Q: The target is the catabolite repression HPr-like protein/phosphocarrier protein from Salipaludibacillus.

Target sequence: MEKKLMFCIPKGGFTVRESLEFVNFNSSFECEVSVVKNNRTINAKSILGTLSLLSTSKSGEELMIHLNGEDAEYASQQIARFIDKKITKANSKLDFSKPVESWL

Starting antibody Fv, numbered sequentially along each chain: VH: EVQLVESGGGLVQPGGSLRLSCAASGFTFSDYEMNWVRQAPGKGLEWVANISGSGAYIYYVDSVRGRFTISRDNAKNSLYLQMNSLRAEDTAVYYCAREADDENGYYSPYFDYWGQGTLVTVSS VL: DIQMTQSPSTLSASVGDRVTITCRASQSIYTKLAWYQQKPRKAPKLLIYKASTLQSGVPSRFSGSGSGTEFTLTISSLQPDDFATYYCQQYYIYPLTFGGGTKVEIK

Predicted starting complex, target first:
């Protein structure tokens, strides 16, 4: 099963701690989880790769998360909510994305 | 202490519109995902729509997609359902429901608090 | 979409009886299942989440079990207050879906 999820980098970007939390969360899924930006594809379960990509991403930039595996639909819905909680619980400087279309 | 109060139900003809409201109190509204669940007379429960805390993520049941719009105003602690192009099969009691908190960091959309519901009747 | 099949649709029991209601999912939902109780003209009330965890304030005579595709709600000793309709709900993936309900009638 293949799923794609779009999101925008929040105002202030991802901190190192937030990036590590993201990697740990992604690692709990059985499917492959990748972040795609500007024709670069990074394993979102890799600490170094993900931290490098997120540290060079500016607020408001769009990233794609690509999921491939049996639990991809579950993972896509979980990751979307993980990102939304950062918008909701983060301070006012975080400015997250437009509504995200879900896969059927 | 947690309270959810729906309003805006009523009688409307097919093709008409209604806007439902849900006033929330007793919790930090913006921390919780909110849902509408409906129940046709004498029938079971049907989930209708979900909206995330920030409003960025929205899901609908297929039967209402394109006709209903869920929204929230976190400053007013209010959840809304705009229902357009209403059909007879939309006749139901509509409940406002709060999603419970995460299970070990995972989203777990079961509903720990419900309003008492507001009746929508779509009839010629 | 995940279909939830609940059985029986109606059962009659006496006060003190052990009552068991079953819920089957069309695919594995692991333990992402909740049970609700609904009395006539009232909102549903959460009883159990995570298949077997009792919600605060719910009497200990209620219990849940199961994982994967097969789940049960058990009332160990039925009380007059337990006459109601019971629904299961999966919360593994959207769209969220409910079982068809089980009406428990007390003789």
């Amino acid at each position: 099963m293949e799923k794609k999820l779009m999101f925008c980098i929040p105002k202030g970007g991802f901190t190192v701690r937030e990036s590590l939390e993201f990697v740990n969360f992604n690692s709990s899924f059985e499917c492959e989880v990748s972040v795609v930006k500007n024709n670069r594809t990074i394993n979102a379960k890799s600490i170094l790769g993900t931290l490098s990509l997120l540290s060079t991403s500016k607020s408001g930039e769009e990233l794609m998360i690509h999921l491939n595996g049996e639990d991809a639909e579950y993972a896509s819905q979980q990751i979307a909510r993980f990102i939304d909680k950062k918008i909701t619980k983060a301070n006012s400087k975080l400015d997250f994305s437009k509504p995200v279309e879900s896969w059927l | 202490e947690v309270q959810l109060v729906e309003s805006g139900g009523g009688l409307v003809q097919p093709g008409g519109s209604l806007r439902l409201s849900c006033a929330a109190s007793g919790f930090t509204f913006s921390d919780y995902e909110m849902n509408w669940v409906r129940q046709a007379p004498g029938k079971g429960l049907e989930w209708v729509a979900n909206i995330s805390g920030s409003g960025a993520y929205i899901y609908y049941v297929d039967s209402v997609r394109g006709r209903f719009t869920i929204s929230r105003d976190n400053a007013k602690n209010s959840l809304y359902l705009q229902m357009n192009s209403l059909r007879a099969e939309d006749t139901a009691v509509y409940y406002c429901a709060r999603e419970a908190d995460d299970e070990n960091g995972y989203y777990s959309p079961y509903f720990d608090y419900w309003g008492q519901g507001t009746l929508v009747t779509v009839s010629s | 979409d995940i279909q939830m099949t609940q059985s029986p649709s109606t059962l009659s029991a006496s006060v003190g009886d052990r009552v068991t209601i079953t819920c089957r999912a069309s695919q594995s939902i692991y333990t992402k299942l909740a049970w609700y109780q609904q009395k006539p003209r009232k909102a549903p009330k959460l009883l159990i989440y995570k298949a077997s965890t009792l919600q605060s304030g719910v009497p200990s005579r209620f219990s849940g079990s199961g994982s994967g595709t097969e789940f049960t709600l058990t009332i160990s000793s039925l009380q007059p207050d337990d006459f109601a309709t019971y629904y299961c709900q999966q919360y593994y993936i959207y769209p969220l879906t409910f079982g068809g309900g089980t009406k428990v009638e007390i003789k």

A: All the structures and binding effects here come from computation, not measurement.

Q: What do heavy p.Asp31Leu and p.Tyr107Asn do?

A: Predicted binding is about the same, so neither is kept. Heavy Asn107 gives up the tyrosine's hydrogen bonds and packing around target Gln78, Arg81 and Lys85. A new backbone hydrogen bond from heavy Leu31 to target Lys85 may help compensate.

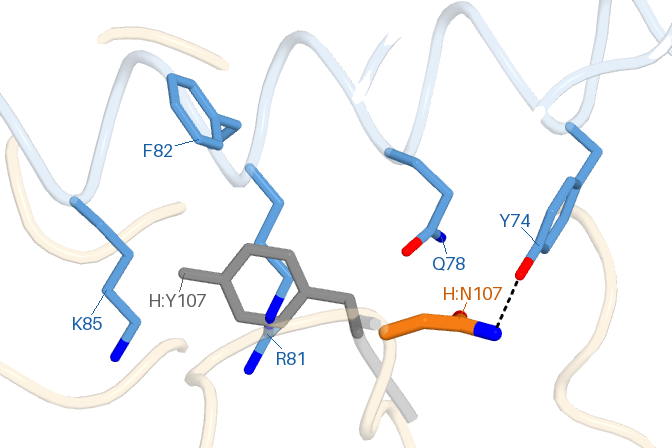
Heavy p.Tyr107Asn near target Gln78, Arg81 and Lys85, with the old side chain gray, the new one orange and target residues blue. Here and below, any dashes link polar atoms that lie close in one sampled model; a bond that most other predictions lack is treated as absent in the text.

Q: What about heavy p.Tyr57Leu with light p.Ile93Pro and p.Tyr94Leu?

A: The complex is predicted to be about as stable, and the start stays. Heavy Leu57 still rests against target Ala80 and Asp84. Light Pro93 loses packing, while light Leu94 lets go of target Arg81 but retains its backbone bond to Gln77.

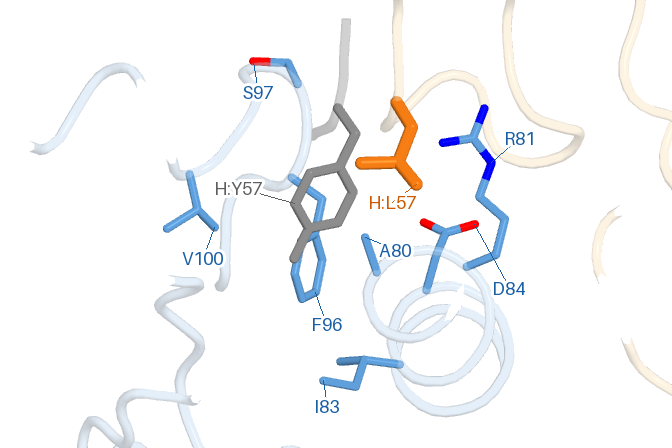
Heavy p.Tyr57Leu beside target Ala80, Arg81 and Asp84.

Q: And heavy p.Ser54Ala with light p.Tyr92Phe?

A: This step is predicted to weaken binding and is dropped. Heavy Ala54 loses the serine's hydrogen bonds to target Asp84 and Thr88, leaning on Ile87 instead. Light Phe92 still meets target Tyr74, so the missing serine is the likelier cause.

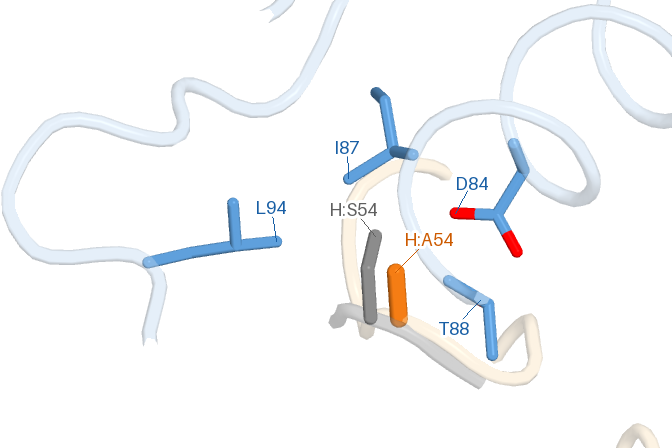
Heavy p.Ser54Ala with target Asp84, Ile87 and Thr88.

Q: How do heavy p.Tyr107Phe and light p.Ile93Ser fare?

A: They are predicted to destabilize the complex greatly and are discarded. They remove a hydroxyl near target Arg81 and a hydrophobic side chain against target Tyr74 and Gln77, but no reliable structure emerges to show which matters.

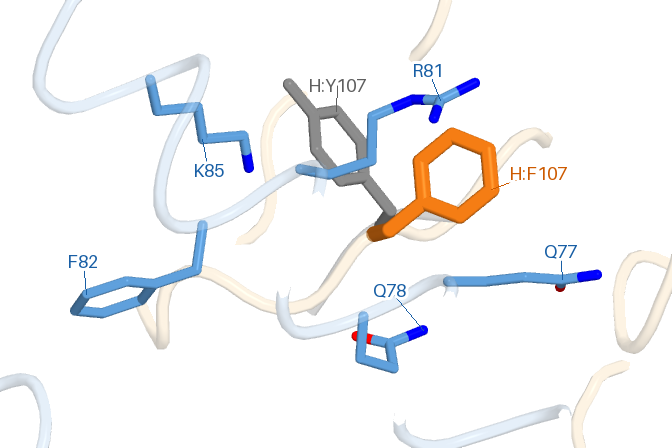
Heavy p.Tyr107Phe near target Gln78, Arg81 and Lys85.

Q: What happens with heavy p.Ser30Asp, p.Ser54Asn and p.Tyr107Thr?

A: Binding is predicted to weaken sharply, so the start remains. The original heavy Ser54 and Tyr107 hydrogen-bond to the target helix carrying Arg81 and Asp84. The variant cannot be placed with confidence, leaving its contacts unknown.

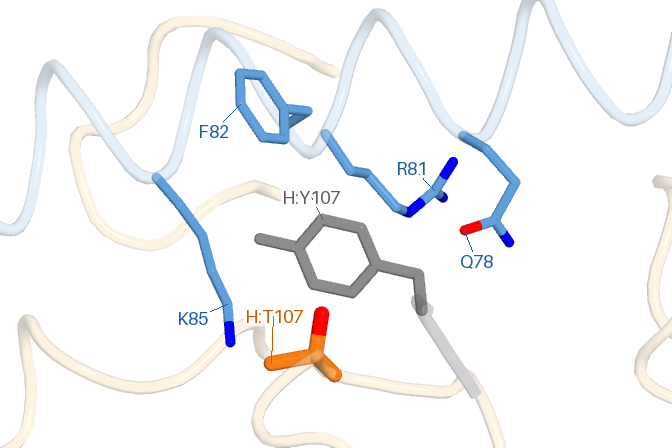
Heavy p.Tyr107Thr, laid onto the earlier design's pose, near target Gln78 and Arg81.

Q: And heavy p.Asp31Gly with p.Asp102Asn?

A: Predicted binding hardly moves, and neither is adopted. Heavy Asn102 loses the aspartate's salt bridge to target Lys85, and heavy Gly31 loses a marginal contact with target Thr88. That salt bridge seems dispensable here.

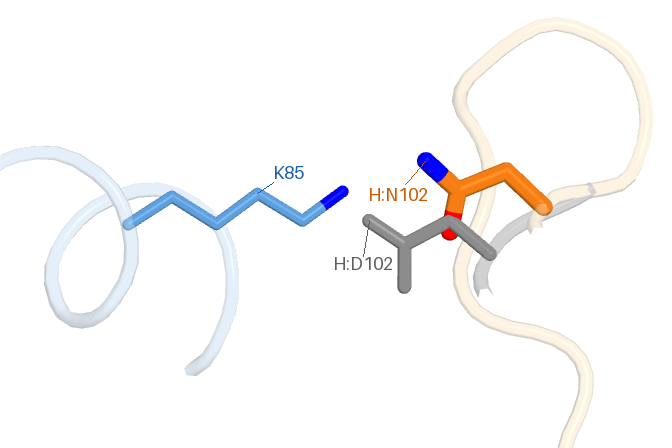
Heavy p.Asp102Asn with target Lys85.

Q: What comes of heavy p.Ser54Phe and light p.Tyr92Ile?

A: A much less stable complex is predicted, and both are set aside. Phenylalanine cannot supply serine's hydroxyl to target Asp84, and isoleucine removes a ring beside target Tyr74. Either could matter, but the modelled arrangement is too uncertain to tell.

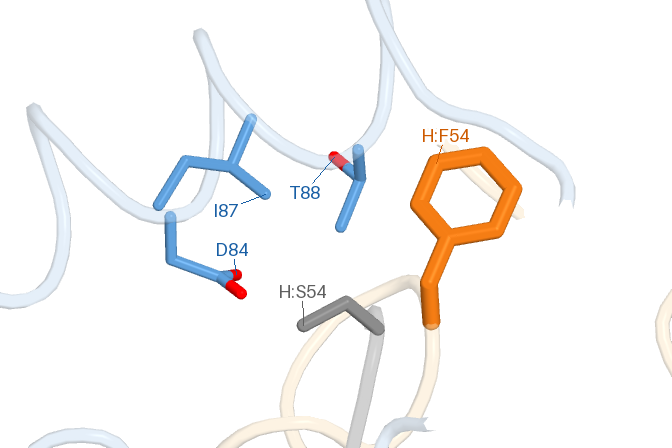
Heavy p.Ser54Phe beside target Asp84, Ile87 and Thr88.

Q: How about heavy p.Ala56Lys with light p.Tyr92Pro?

A: The pair is predicted to weaken binding severely and is not kept. Heavy Ala56 originally bonds backbone to backbone with target Val100, and light Tyr92 lies against target Tyr74. Proline might distort its loop, though no dependable structure shows this.

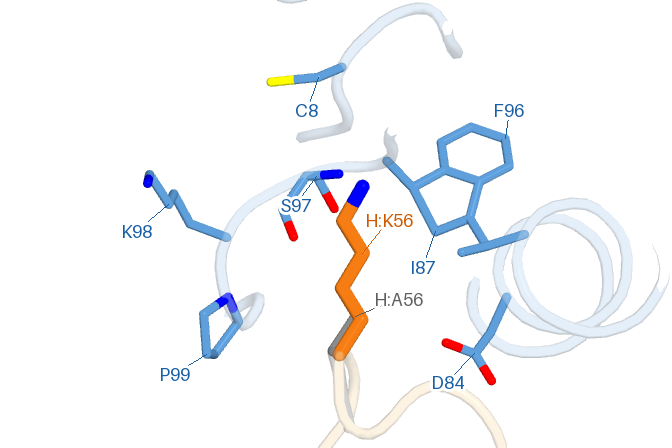
Heavy p.Ala56Lys, laid onto the earlier design's pose, near target Cys8, Asp84 and Ile87.

Q: And heavy p.Asp31Pro with light p.Tyr92Ser?

A: These are predicted to destabilize the complex greatly, leaving the start as the best design so far. Heavy Asp31 only grazes target Thr88, so losing the light Tyr92 ring against target Tyr74 is a plausible cost. Without a trustworthy structure, the proline cannot be ruled out.

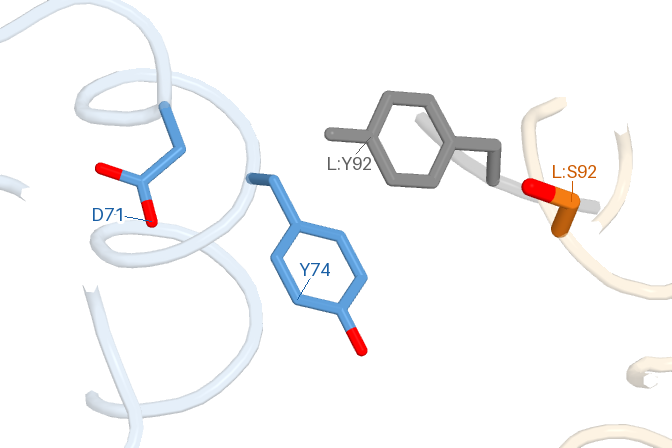
Light p.Tyr92Ser with target Asp71 and Tyr74.

Q: How do heavy p.Tyr57Phe and p.Tyr107Val compare with the best design so far?

A: Predicted binding is essentially unchanged, and neither carries forward. Heavy Phe57 still covers target Ala80 and Asp84. Heavy Val107 preserves the backbone bond to target Gln78 and packing against Arg81, suggesting that a ring is not essential there.

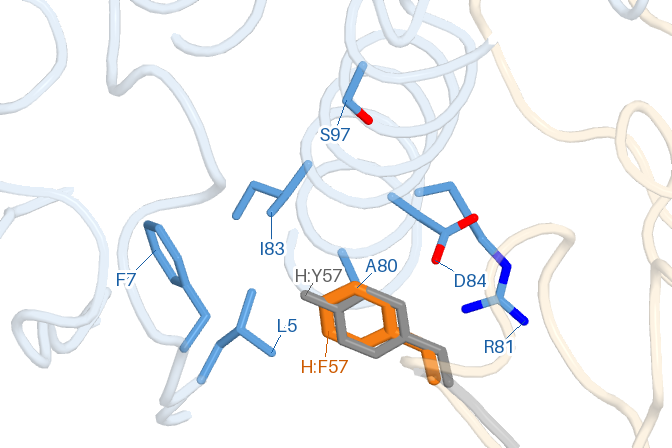
Heavy p.Tyr57Phe near target Ala80, Arg81 and Asp84.

Q: What do heavy p.Glu33Ser, p.Ala56Arg and p.Tyr106Arg do?

A: Together they are predicted to strengthen binding, making this the best design so far. Heavy Glu33 forms a salt bridge with target Arg81 but sits near the negative Asp84. Serine hydrogen-bonds to that arginine without the charge, which may relieve repulsion. Heavy Arg56 only skims the target, and heavy Arg106 keeps a hydrogen bond to target Ser28 while losing the tyrosine's packing. No one mutation can be given the credit.

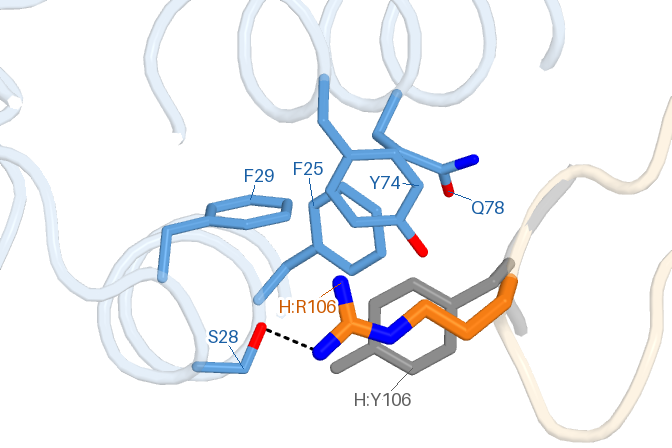
Heavy p.Tyr106Arg beside target Phe25, Ser28 and Phe29.

Q: From there, how do heavy p.Asn50Glu and p.Ser52Pro fare?

A: Binding is predicted to weaken greatly, so both are dropped. Heavy Glu50 turns a hydrogen bond with target Arg81 into a salt bridge, but the antibody shifts, and heavy positions 52 to 54 each lose a hydrogen bond to target Asp84. Proline probably disrupts the loop holding that carboxylate.

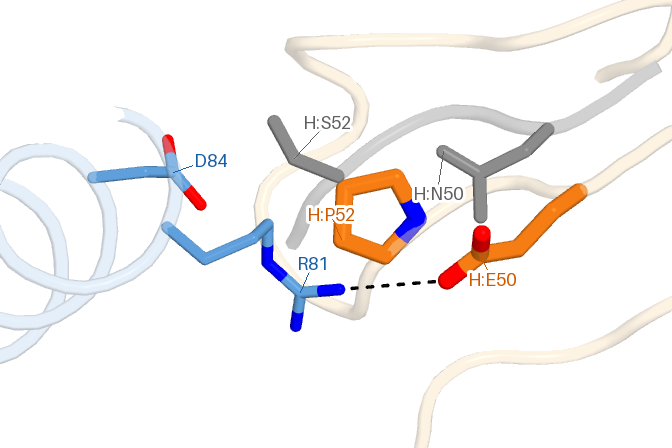
Heavy p.Ser52Pro and p.Asn50Glu with target Arg81 and Asp84.

Q: And heavy p.Ser33Glu with light p.Ile93Leu?

A: This step is predicted to destabilize the complex sharply and is discarded. Heavy Glu33 regains its salt bridge to target Arg81 along with its closeness to Asp84, consistent with repulsion. Light Leu93 also loses contact with target Gln77, so the cost may be shared.

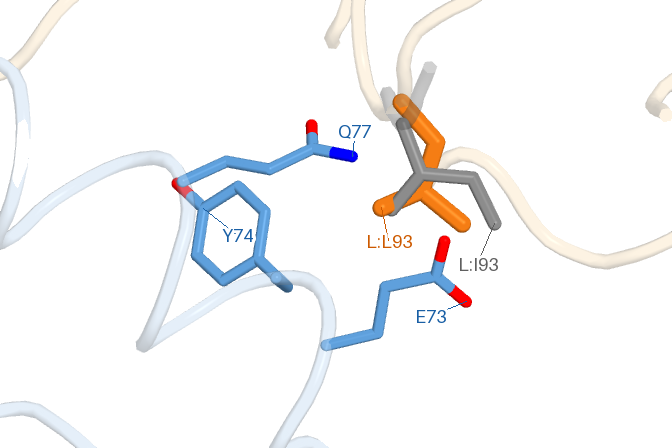
Light p.Ile93Leu near target Glu73, Tyr74 and Gln77.

Q: What about light p.Ile29Arg and p.Tyr94Phe?

A: They are predicted to stabilize the complex, and both are kept. Light Arg29 brings a positive charge just within reach of target Glu70, where isoleucine makes no steady contact. Light Phe94 holds target Gln77 but loses the hydrogen bond to Arg81. Charge attraction may help, though these contacts do not clearly explain the gain.

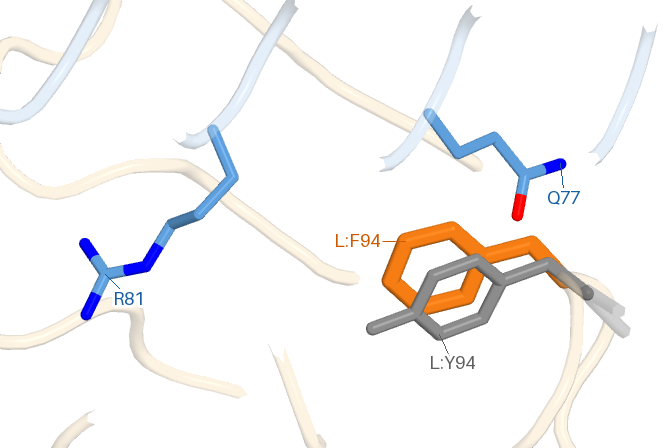
Light p.Tyr94Phe with target Gln77 and Arg81.

Q: What follows from heavy p.Arg56Tyr and light p.Thr31Ile?

A: Stronger binding is predicted, and both join the best design so far. Where arginine makes only glancing contacts, heavy Tyr56 settles against target Phe7, Cys8 and Ile87 and hydrogen-bonds to Glu62. A ring with a polar tip seems suited to this hydrophobic patch with an acidic edge. Light position 31 makes no steady contact either way, but the antibody shifts and light Lys32 meets target Tyr74, so an indirect effect is possible.

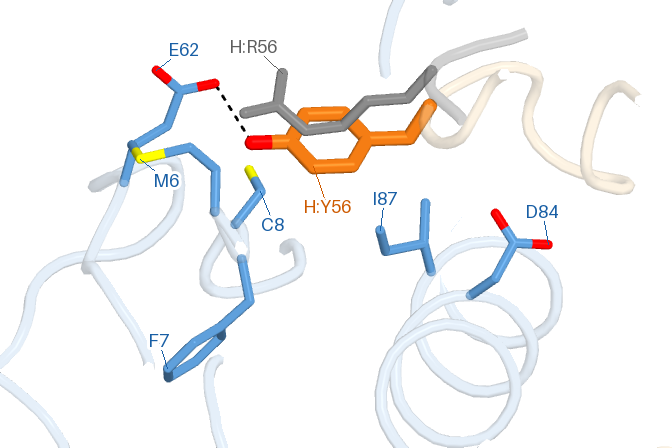
Heavy p.Arg56Tyr beside target Phe7, Cys8, Glu62 and Ile87.

Q: And heavy p.Tyr56Asp with light p.Lys32Asn?

A: They are predicted to weaken binding greatly, and neither stays. Heavy Asp56 loses the ring's packing and may be repelled by target Glu62 and Asp84. Light Asn32 no longer reaches target Tyr74.

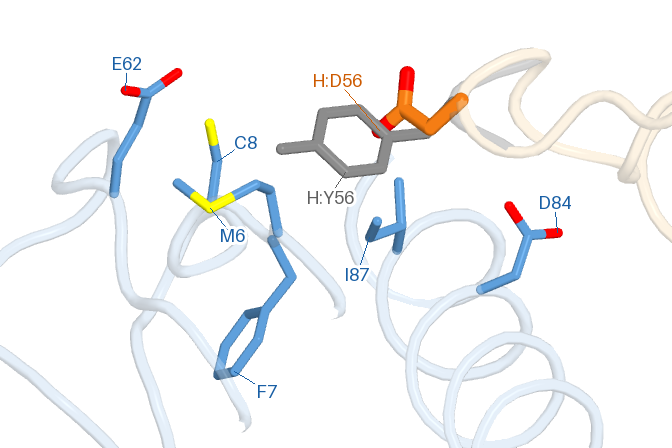
Heavy p.Tyr56Asp near target Phe7, Glu62, Asp84 and Ile87.

Q: How do heavy p.Ser54Asn, p.Tyr59Met and p.Tyr107Asn do?

A: The complex is predicted to be far less stable, so none is retained. The original residues contact target Asp84, Gln77 and Arg81, respectively. Disturbing them together may loosen the hold on that helix, but the variant's placement is uncertain.

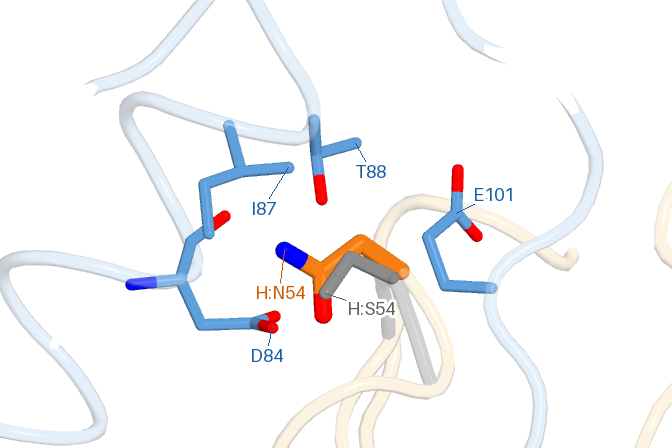
Heavy p.Ser54Asn, laid onto the earlier design's pose, near target Asp84 and Ile87.

Q: Which design is best overall?

A: Relative to the start, it carries heavy p.Glu33Ser, p.Ala56Tyr and p.Tyr106Arg with light p.Ile29Arg, p.Thr31Ile and p.Tyr94Phe. It is predicted to bind far more strongly, with a confidently modelled interface.

Its sequence: VH: EVQLVESGGGLVQPGGSLRLSCAASGFTFSDYSMNWVRQAPGKGLEWVANISGSGYYIYYVDSVRGRFTISRDNAKNSLYLQMNSLRAEDTAVYYCAREADDENGRYSPYFDYWGQGTLVTVSS VL: DIQMTQSPSTLSASVGDRVTITCRASQSRYIKLAWYQQKPRKAPKLLIYKASTLQSGVPSRFSGSGSGTEFTLTISSLQPDDFATYYCQQYYIFPLTFGGGTKVEIK

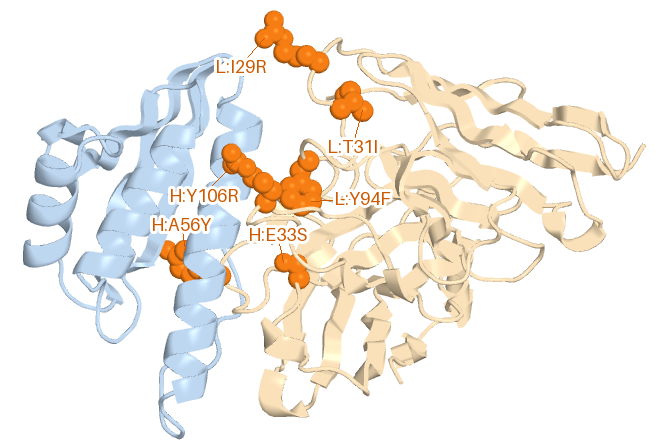
The whole final complex, with the target pale blue, the binder pale orange and side chains that differ from the start as orange spheres.

Q: What does this target want from a binder?

A: With every mutation tested in company, the lessons are inferences. The predictions favor small hydrogen-bonding residues around target Asp84, namely heavy Ser52, Gly53 and Ser54, with a neutral heavy Ser33 nearby. They favor tyrosine at heavy 56 against target Phe7, Cys8 and Ile87, and light Tyr92, Ile93 and Phe94 along target Tyr74 and Gln77. Light Arg29 adds a salt bridge to target Glu70 in the final model, while heavy 57 and 107 supply packing but tolerate some replacements. The predictions disfavor acidic side chains at heavy 33 or 56, proline at heavy 52, and replacing heavy Ser54 or light Tyr92.